# Side-chain recognition of an Agrobacterium ArsR/SmtB regulator by a minibinder

The target is a metalloregulator ArsR/SmtB family transcription factor from Agrobacterium.

Target sequence: MLKPVDLMAAMANEHRLDILRLLLQQEINVSDLANRIGLSHSALSQHLAKLRAFNLVQTRRDAQTVYYSSRHHAARMLIDCLDAIENEPSHPIERSKLDHEVNEYALL

Starting binder sequence: SSALEEFLEALKESPNPGSKKEFFVKLLEGIGEFLAENDGKISEEELDKLVDAAMKVIGSSISRKRLKKLIKAIIEAVSQ

The two are predicted to dock like this:
């Protein structure tokens, strides 16, 4: 059973957030993932091991290639929260009237 | 709880995080430690204190109402 503190500890890292964002969108093999994140295979392997230990990611083998993905519901919800924060306007002056009305994506 | 109070003090003393991702990491760390000590529960008063401290760190680019909804969503997501 995954406790909230374990889930949050596994996701409280900038690289692991980037990894999860990609793996929630598509299935990716280890080499492509390392290139996209900008990590060595060794550093990526350590992050993936932590994510795998908490069942935040899963693997599929196709011949000699291992693919990673994520279907974790709480991870998706937390990445959506991060995306909402990162997409917040930094200066609300010119669009303030429209931005007052609705924050529907914050209601997930 | 003492974990939430320690986290709130650290937020007040931090300058600005270098990025919104870095802020989110710190928020996850603080909420996670707090929920571990309180079996996944946070009072409305504690939630409001957390939201107010987070507003001081992230700045005025997000409304308080919206930030509170996001923090509640984080807590609900991890408490399932």
């Amino acid at each position: 059973m995954l406790k909230p503190v374990d889930l949050m500890a596994a996701m409280a890292n900038e690289h692991r957030l980037d990894i999860l964002r990609l793996l929630l969108q598509q299935e990716i093999n280890v080499s492509d993932l390392a290139n996209r994140i900008g990590l060595s295979h060794s550093a990526l392997s350590q992050h993936l091991a932590k994510l795998r230990a908490f069942n935040l990611v899963q693997t599929r083998r196709d011949a000699q290639t291992v693919y990673y993905s994520s279907r974790h519901h709480a991870a998706r919800m937390l990445i959506d929260c991060l995306d909402a924060i990162e997409n917040e306007p930094s200066h609300p002056i010119e669009r303030s009237k429209l931005d007052h009305e609705v924050n529907e994506y914050a209601l997930l | 709880s003492s974990a939430l109070e320690e986290f709130l003090e650290a937020l007040k003393e931090s300058p600005n995080p270098g990025s919104k991702k870095e802020f989110f990491v710190k928020l996850l760390e603080g909420i996670g430690e707090f929920l571990a000590e309180n079996d996944g529960k946070i009072s409305e008063e504690e939630l409001d204190k957390l939201v107010d401290a987070a507003m001081k760190v992230i700045g005025s680019s997000i409304s308080r109402k919206r930030l509170k909804k996001l923090i509640k969503a984080i807590i609900e997501a991890v408490s399932q």

Every structure and every change in binding described here comes from computation rather than measurement.

1. The pair E29W and I74W is predicted to weaken binding greatly. In the binder's second helix, Trp29 keeps the contact Glu29 makes with target Ala12, hydrogen-bonds to that residue's backbone and reaches Ala9. In the fourth helix, Ile74 rests on target Leu78 and Cys81, whereas Trp74 gives up Cys81 for Met8 and Met77. The binder shifts, and its Leu28 leaves target Met8 and Met11. The added bulk may unseat the helices, though neither swap can be blamed alone. The starting design remains the parent.

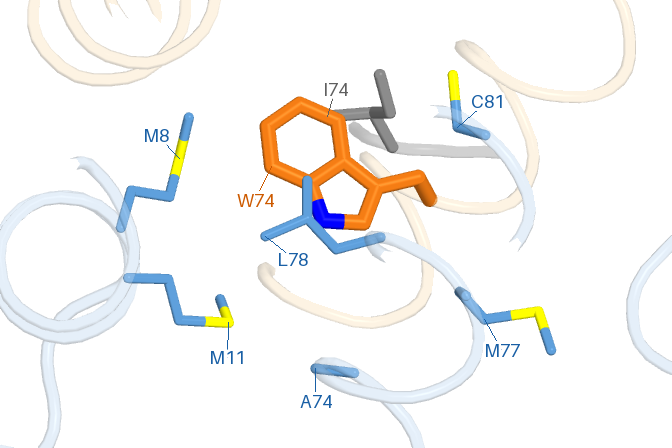
The I74W swap near target Met8, Met77, Leu78 and Cys81, with the old side chain in gray, the new one in orange and target residues in blue. Only one of the repeated predictions is pictured each time, with dashes for its possible hydrogen bonds; the text counts only contacts that most of the models share.

2. The thing to know about E22L is that it leaves the predicted interaction with the target about the same. Glu22, in the binder's second helix, lies near the like charge of target Glu14, and leucine replaces that pairing with a packing contact. Any benefit may be offset as binder Leu28 loses target Met11 and binder Glu29 loses Ala12. The swap is not kept.

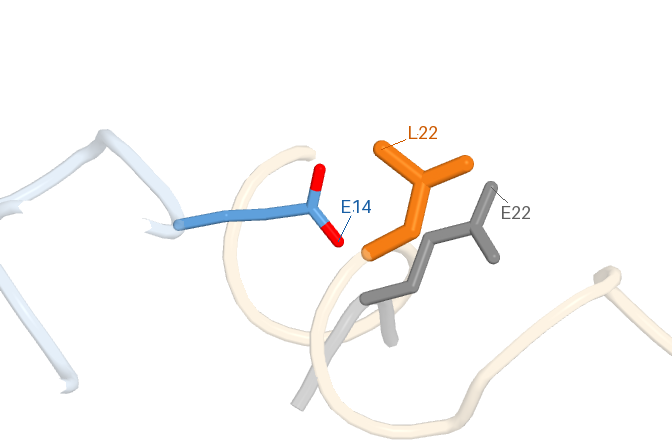
The E22L swap beside target Glu14.

3. The F24L change hurts predicted binding. From the binder's second helix, Phe24 spreads across a nonpolar patch of target Leu17, Leu78, Cys81, Leu82 and Ile85. Leucine keeps Leu82 and Ile85 and touches Glu86, but loses the rest. Other binder side chains take up contacts with Leu82 and Ile85, yet these apparently cannot replace the broad aromatic ring. The parent keeps Phe24.

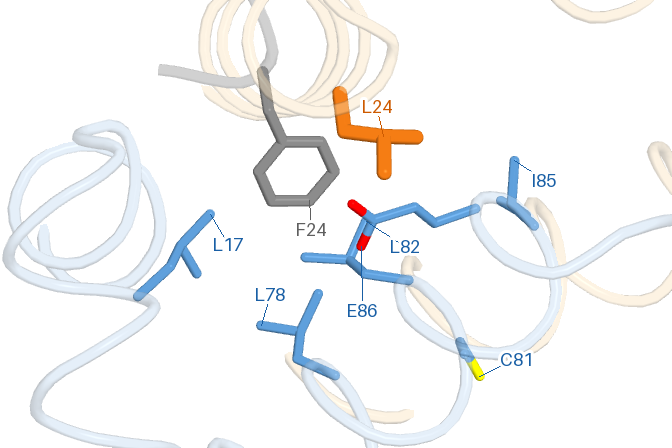
The F24L swap among target Leu17, Leu78, Cys81, Leu82, Ile85 and Glu86.

4. The effect of A73V on predicted binding is positive. Ala73, in the binder's fourth helix, only grazes target Met77 and Cys81, while valine packs against both. Nearby, binder Leu70 gains target Ala84 and binder Glu76 gains Met77, although contacts with target Val5, Leu7 and Met8 lapse elsewhere. Valine's extra methyl groups probably fill a small gap over nonpolar surface. This mutant becomes the parent.

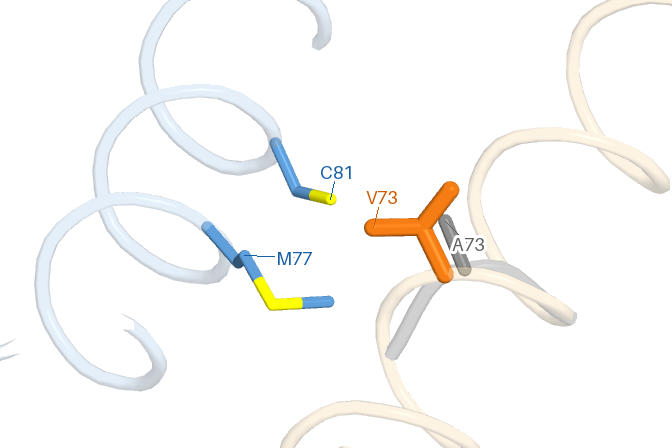
The A73V swap facing target Met77 and Cys81.

5. Together, F24H and R66H are predicted to weaken binding sharply. His24 hydrogen-bonds to the backbone of target Leu82 and touches Glu86, but abandons Leu17, Leu78, Cys81 and Ile85, which Phe24 covers. In the binder's fourth helix, Arg66 forms a salt bridge with Glu88 in a target loop; His66 loses it and merely brushes Asp99. A smaller, more polar ring seems ill suited to the nonpolar patch, and the shorter, largely neutral histidine is a poor stand-in for arginine. Their separate costs are unknown, and both are dropped.

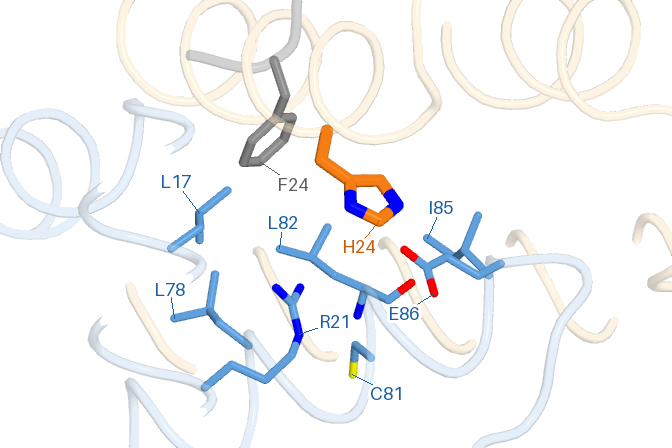
The F24H swap with target Leu17, Leu78, Cys81, Leu82, Ile85 and Glu86.

6. The thing to know about K21D with L35F is that the pair greatly weakens the predicted interaction. Both sit in the binder's second helix. In the parent, Lys21 forms a salt bridge with target Asp18 and lies against Glu14 and Leu82, despite the nearby positive charge of Arg21, while binder Leu35 rests on target Pro4. The mutant has no reliable modelled placement, so its contacts cannot be read. Aspartate could be repelled by the target's acidic residues, or phenylalanine could crowd Pro4. The parent stands.

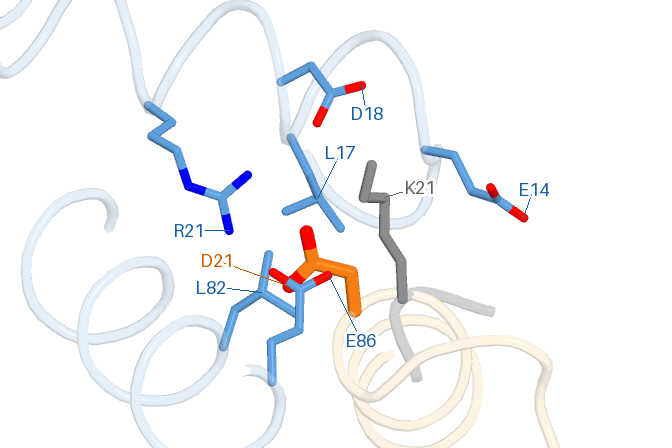
The K21D swap, overlaid on the parent's pose, near target Glu14, Asp18, Arg21 and Leu82.

7. The K21R change hurts predicted binding badly. Like lysine, the binder's arginine pairs with target Asp18, touches Glu14 and sits close to the target's own Arg21. It adds a salt bridge to Glu86 and no longer lies against Leu82. These contacts do not explain so large a loss. Positive charge alone is evidently not enough here, and lysine's slimmer tip may fit better. Lys21 stays.

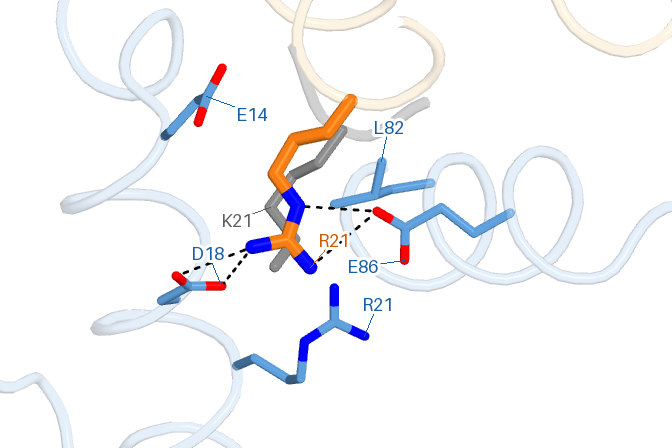
The K21R swap, with the parent overlaid on the mutant's pose, near target Glu14, Asp18, Arg21, Leu82 and Glu86.

8. The effect of E76K on predicted binding is neutral. Glutamate and lysine at this site in the binder's fourth helix both lean on target Met77. Methionine is uncharged, so the contact probably relies on the carbon stem the two side chains share, whatever the charge at the tip. The parent keeps Glu76.

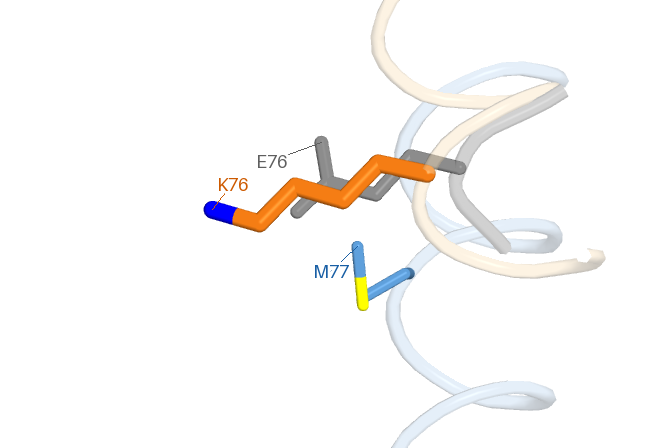
The E76K swap next to target Met77.

9. The pair E22I and S79H has essentially no effect on predicted binding. Binder Ile22 packs against target Glu14 and removes the like-charge pairing. Position 79, at the end of the binder's fourth helix, makes no lasting target contact as serine or histidine. Binder Gln80 picks up target His73, while binder Lys21 loses Leu82 and binder Leu28 loses Leu78. These small exchanges may cancel, and neither swap is kept.

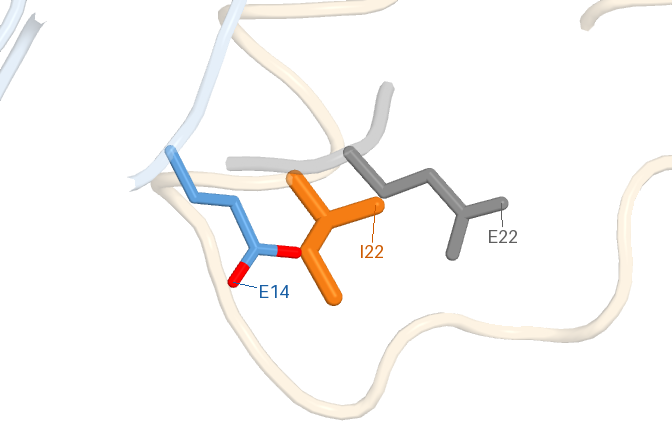
The E22I swap beside target Glu14.

10. The thing to know about E22L, now made in the parent carrying Val73, is that it leaves the predicted interaction essentially alone. The negative charge near target Glu14 is gone, but this time the binder's leucine only skims that residue. With the earlier swaps at position 22, this suggests that the repulsion costs little and that a nonpolar side chain finds little to bury. Glu22 remains.

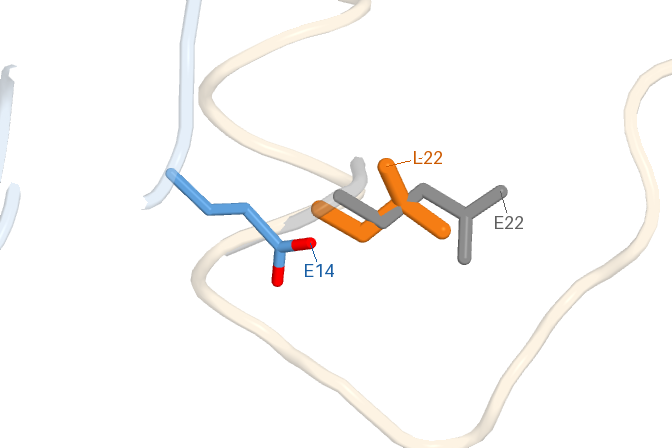
The E22L swap in the Val73 background, with target Glu14.

11. The V73W change hurts predicted binding. Binder Val73 sits against target Met77 and Cys81, whereas tryptophan hardly reaches Met77 and misses Cys81. The neighboring contacts that came with valine, binder Leu70 on target Ala84 and binder Glu76 on Met77, also disappear, and gains elsewhere do not compensate. The space seems to suit a side chain larger than alanine but much smaller than tryptophan. Val73 is retained.

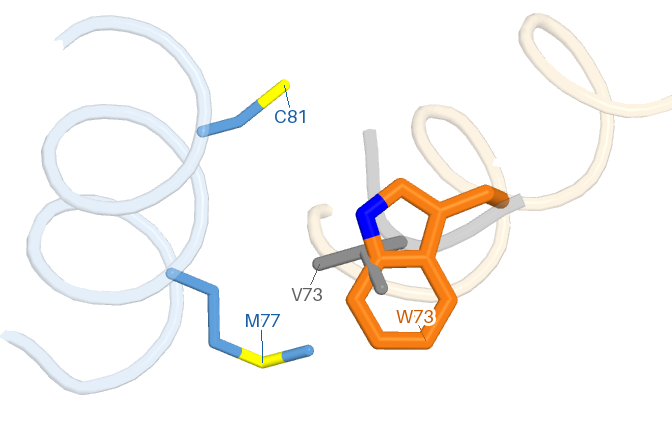
The V73W swap facing target Met77 and Cys81.

12. The combined effect of L70F and V78A on predicted binding is positive. Both lie in the binder's fourth helix. Phe70 keeps leucine's contacts with target Cys81, Ala84 and Ile85 and extends to Glu88, while Ala78 still touches target Pro4, as valine does. Binder Ala36, Ile74 and Gln80 gain target Val5, Met8 and His73 respectively, though binder Leu28 loses Leu78. The ring may cover more of the target's helix, and the smaller alanine may let the binder settle closer, but the two effects are not separated. This mutant becomes the parent.

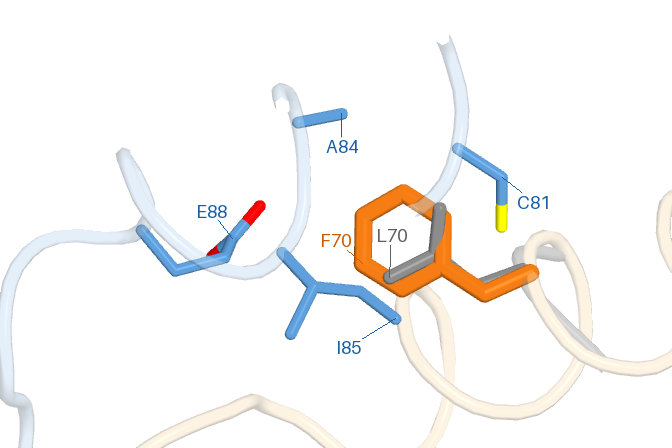
The L70F swap, with the parent overlaid on the mutant's pose, against target Cys81, Ala84, Ile85 and Glu88.

13. Together, N16P and L28I have no appreciable effect on predicted binding. Position 16 lies in a binder loop and holds no steady contact with the target as either residue. In the second helix, Ile28 keeps leucine's contacts with target Met8 and Ala12 and trades Met11 for Leu17 and Leu78. Other small contacts come and go. The two isomers appear to cover this nonpolar surface about equally well, and the parent is unchanged.

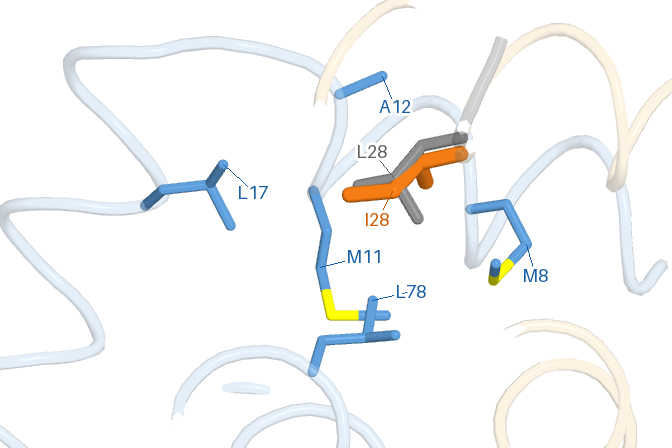
The L28I swap among target Met8, Met11, Ala12, Leu17 and Leu78.

14. The thing to know about K21Y is that it greatly weakens the predicted interaction. The binder's tyrosine touches target Glu14, Leu17, Arg21 and Glu86 and hydrogen-bonds to Arg21, but forfeits lysine's salt bridge with Asp18 and its contact with Leu82. Binder Lys20 also loses its hydrogen bond to the backbone of target Glu88, binder Phe24 loses Leu78, and binder Phe70 loses Glu88. Since arginine keeps the salt bridge and fares badly too, the site probably depends on lysine's shape as well as its charge. Lys21 is kept.

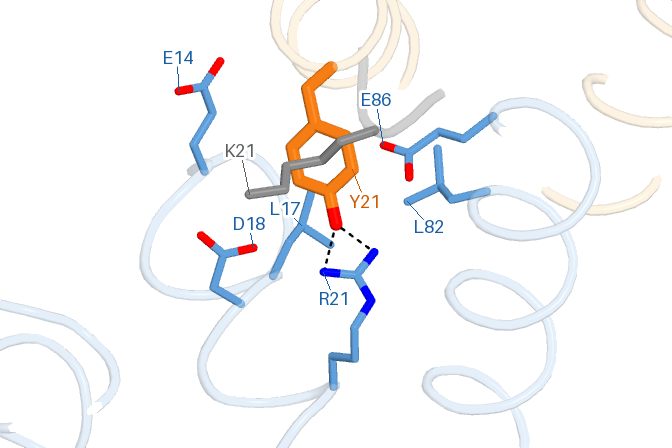
The K21Y swap near target Glu14, Leu17, Asp18, Arg21, Leu82 and Glu86.

15. The double change N16P and F24L hurts predicted binding. Binder Pro16 again stays clear of the target, while Leu24 holds only target Leu82 and Ile85, giving up Leu17, Leu78 and Cys81. The binder shifts: its Ser63 gains a hydrogen bond to target Glu88 and its Arg66 meets Ala84 and Ile85, but its Phe70 leaves Ala84. Because F24L is unfavorable alone, the missing ring is the likelier cause. Neither swap is carried forward.

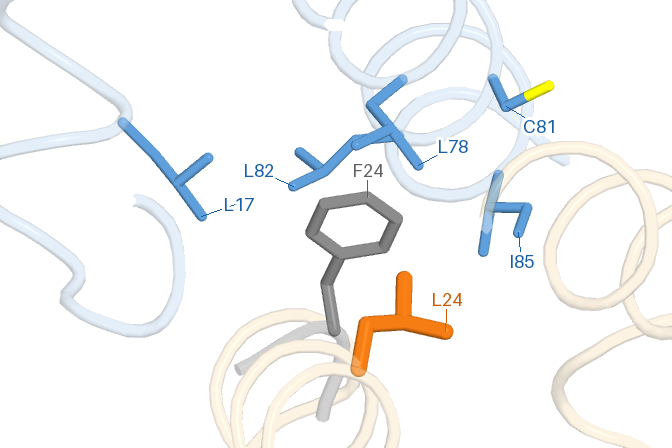
The F24L swap, made alongside N16P, with target Leu17, Leu78, Cys81, Leu82 and Ile85.

16. The effect of A77I on predicted binding is strongly negative. Ala77, in the binder's fourth helix, nestles against target Ala74, Met77 and Leu78. Isoleucine keeps Ala74 and reaches Met8, but loses the other two. The binder moves, and its Lys20 loses both its packing on target Ile85 and Glu86 and its hydrogen bond to the backbone of Glu88. The helices probably approach too closely here to admit a larger, branched side chain. Ala77 stays.

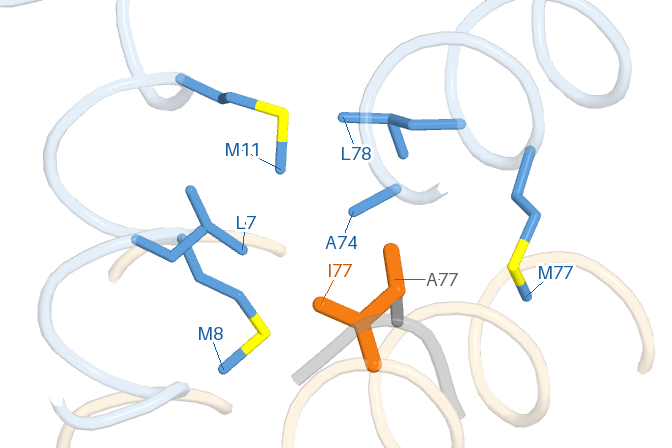
The A77I swap, with the parent overlaid on the mutant's pose, near target Met8, Ala74, Met77 and Leu78.

17. The pair F24L and F70L is predicted to weaken binding severely. Of the patch that binder Phe24 covers, Leu24 retains only target Leu82. Binder Leu70 keeps target Cys81 and Ile85 but loses Ala84 and Glu88, and farther off, binder Leu28 leaves Met8 and binder Ala77 leaves Met77. The loss is larger than with F24L in the earlier mutants, which suggests that Phe70 contributes too, perhaps because the two rings cover adjoining surface around Cys81 and Ile85. The parent keeps both.

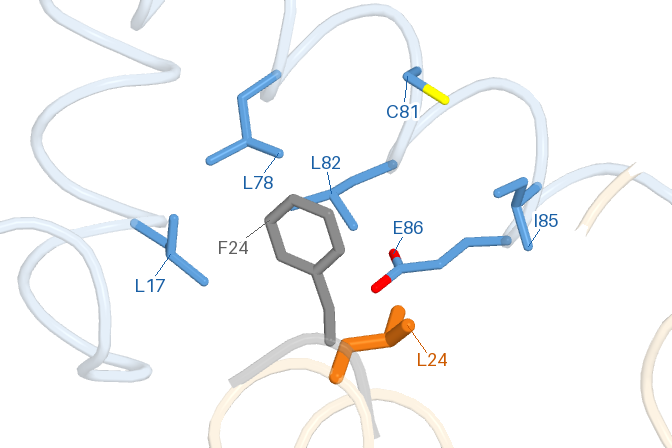
The F24L swap, made alongside F70L, with target Leu17, Leu78, Cys81, Leu82, Ile85 and Glu86.

The best design is mutant 12, which carries L70F, A73V and V78A. It is predicted to bind far better than the starting design, and its interface is modelled with confidence.

Final binder sequence: SSALEEFLEALKESPNPGSKKEFFVKLLEGIGEFLAENDGKISEEELDKLVDAAMKVIGSSISRKRLKKFIKVIIEAASQ

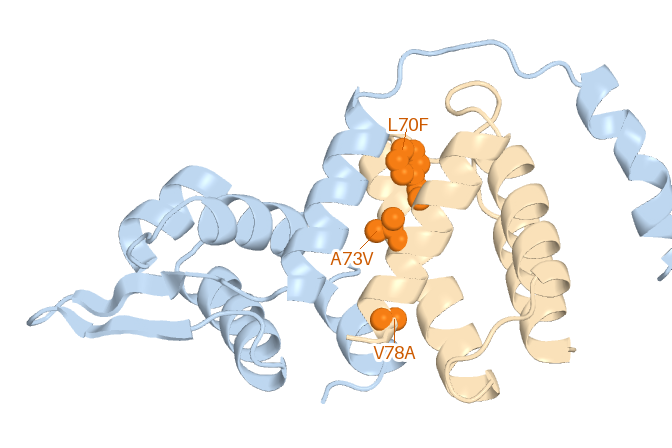
The final complex, with the target in pale blue, the binder in pale orange and the side chains that differ from the start as orange spheres.

For this target, the predictions favor a binder that lays two helices over a largely nonpolar surface, with side chains closely matched to the space. They favor phenylalanine at binder position 24, across target Leu17, Leu78, Cys81, Leu82 and Ile85. A second phenylalanine at 70, over target Cys81, Ala84 and Ile85, is favored in company with alanine at 78. Binder position 73 suits valine, near target Met77 and Cys81, and position 77 suits alanine. Leucine or isoleucine serves at binder position 28, on target Met8 and Ala12, and Ile74 completes the packing on Met8, Leu78 and Cys81.

At the polar edge, the predictions favor lysine specifically at binder position 21, paired with target Asp18. The best design also keeps Arg66 paired with target Glu88 and Lys20 bonded to the backbone of target Ile85 and Glu88, though neither is tested alone. Binder positions 16, 22, 76 and 79 appear tolerant of the swaps tried and offer no predicted gain. The predictions argue against shrinking Phe24, replacing Lys21 even with arginine, and adding bulk such as tryptophan at 73, isoleucine at 77 or tryptophans at 29 and 74 together.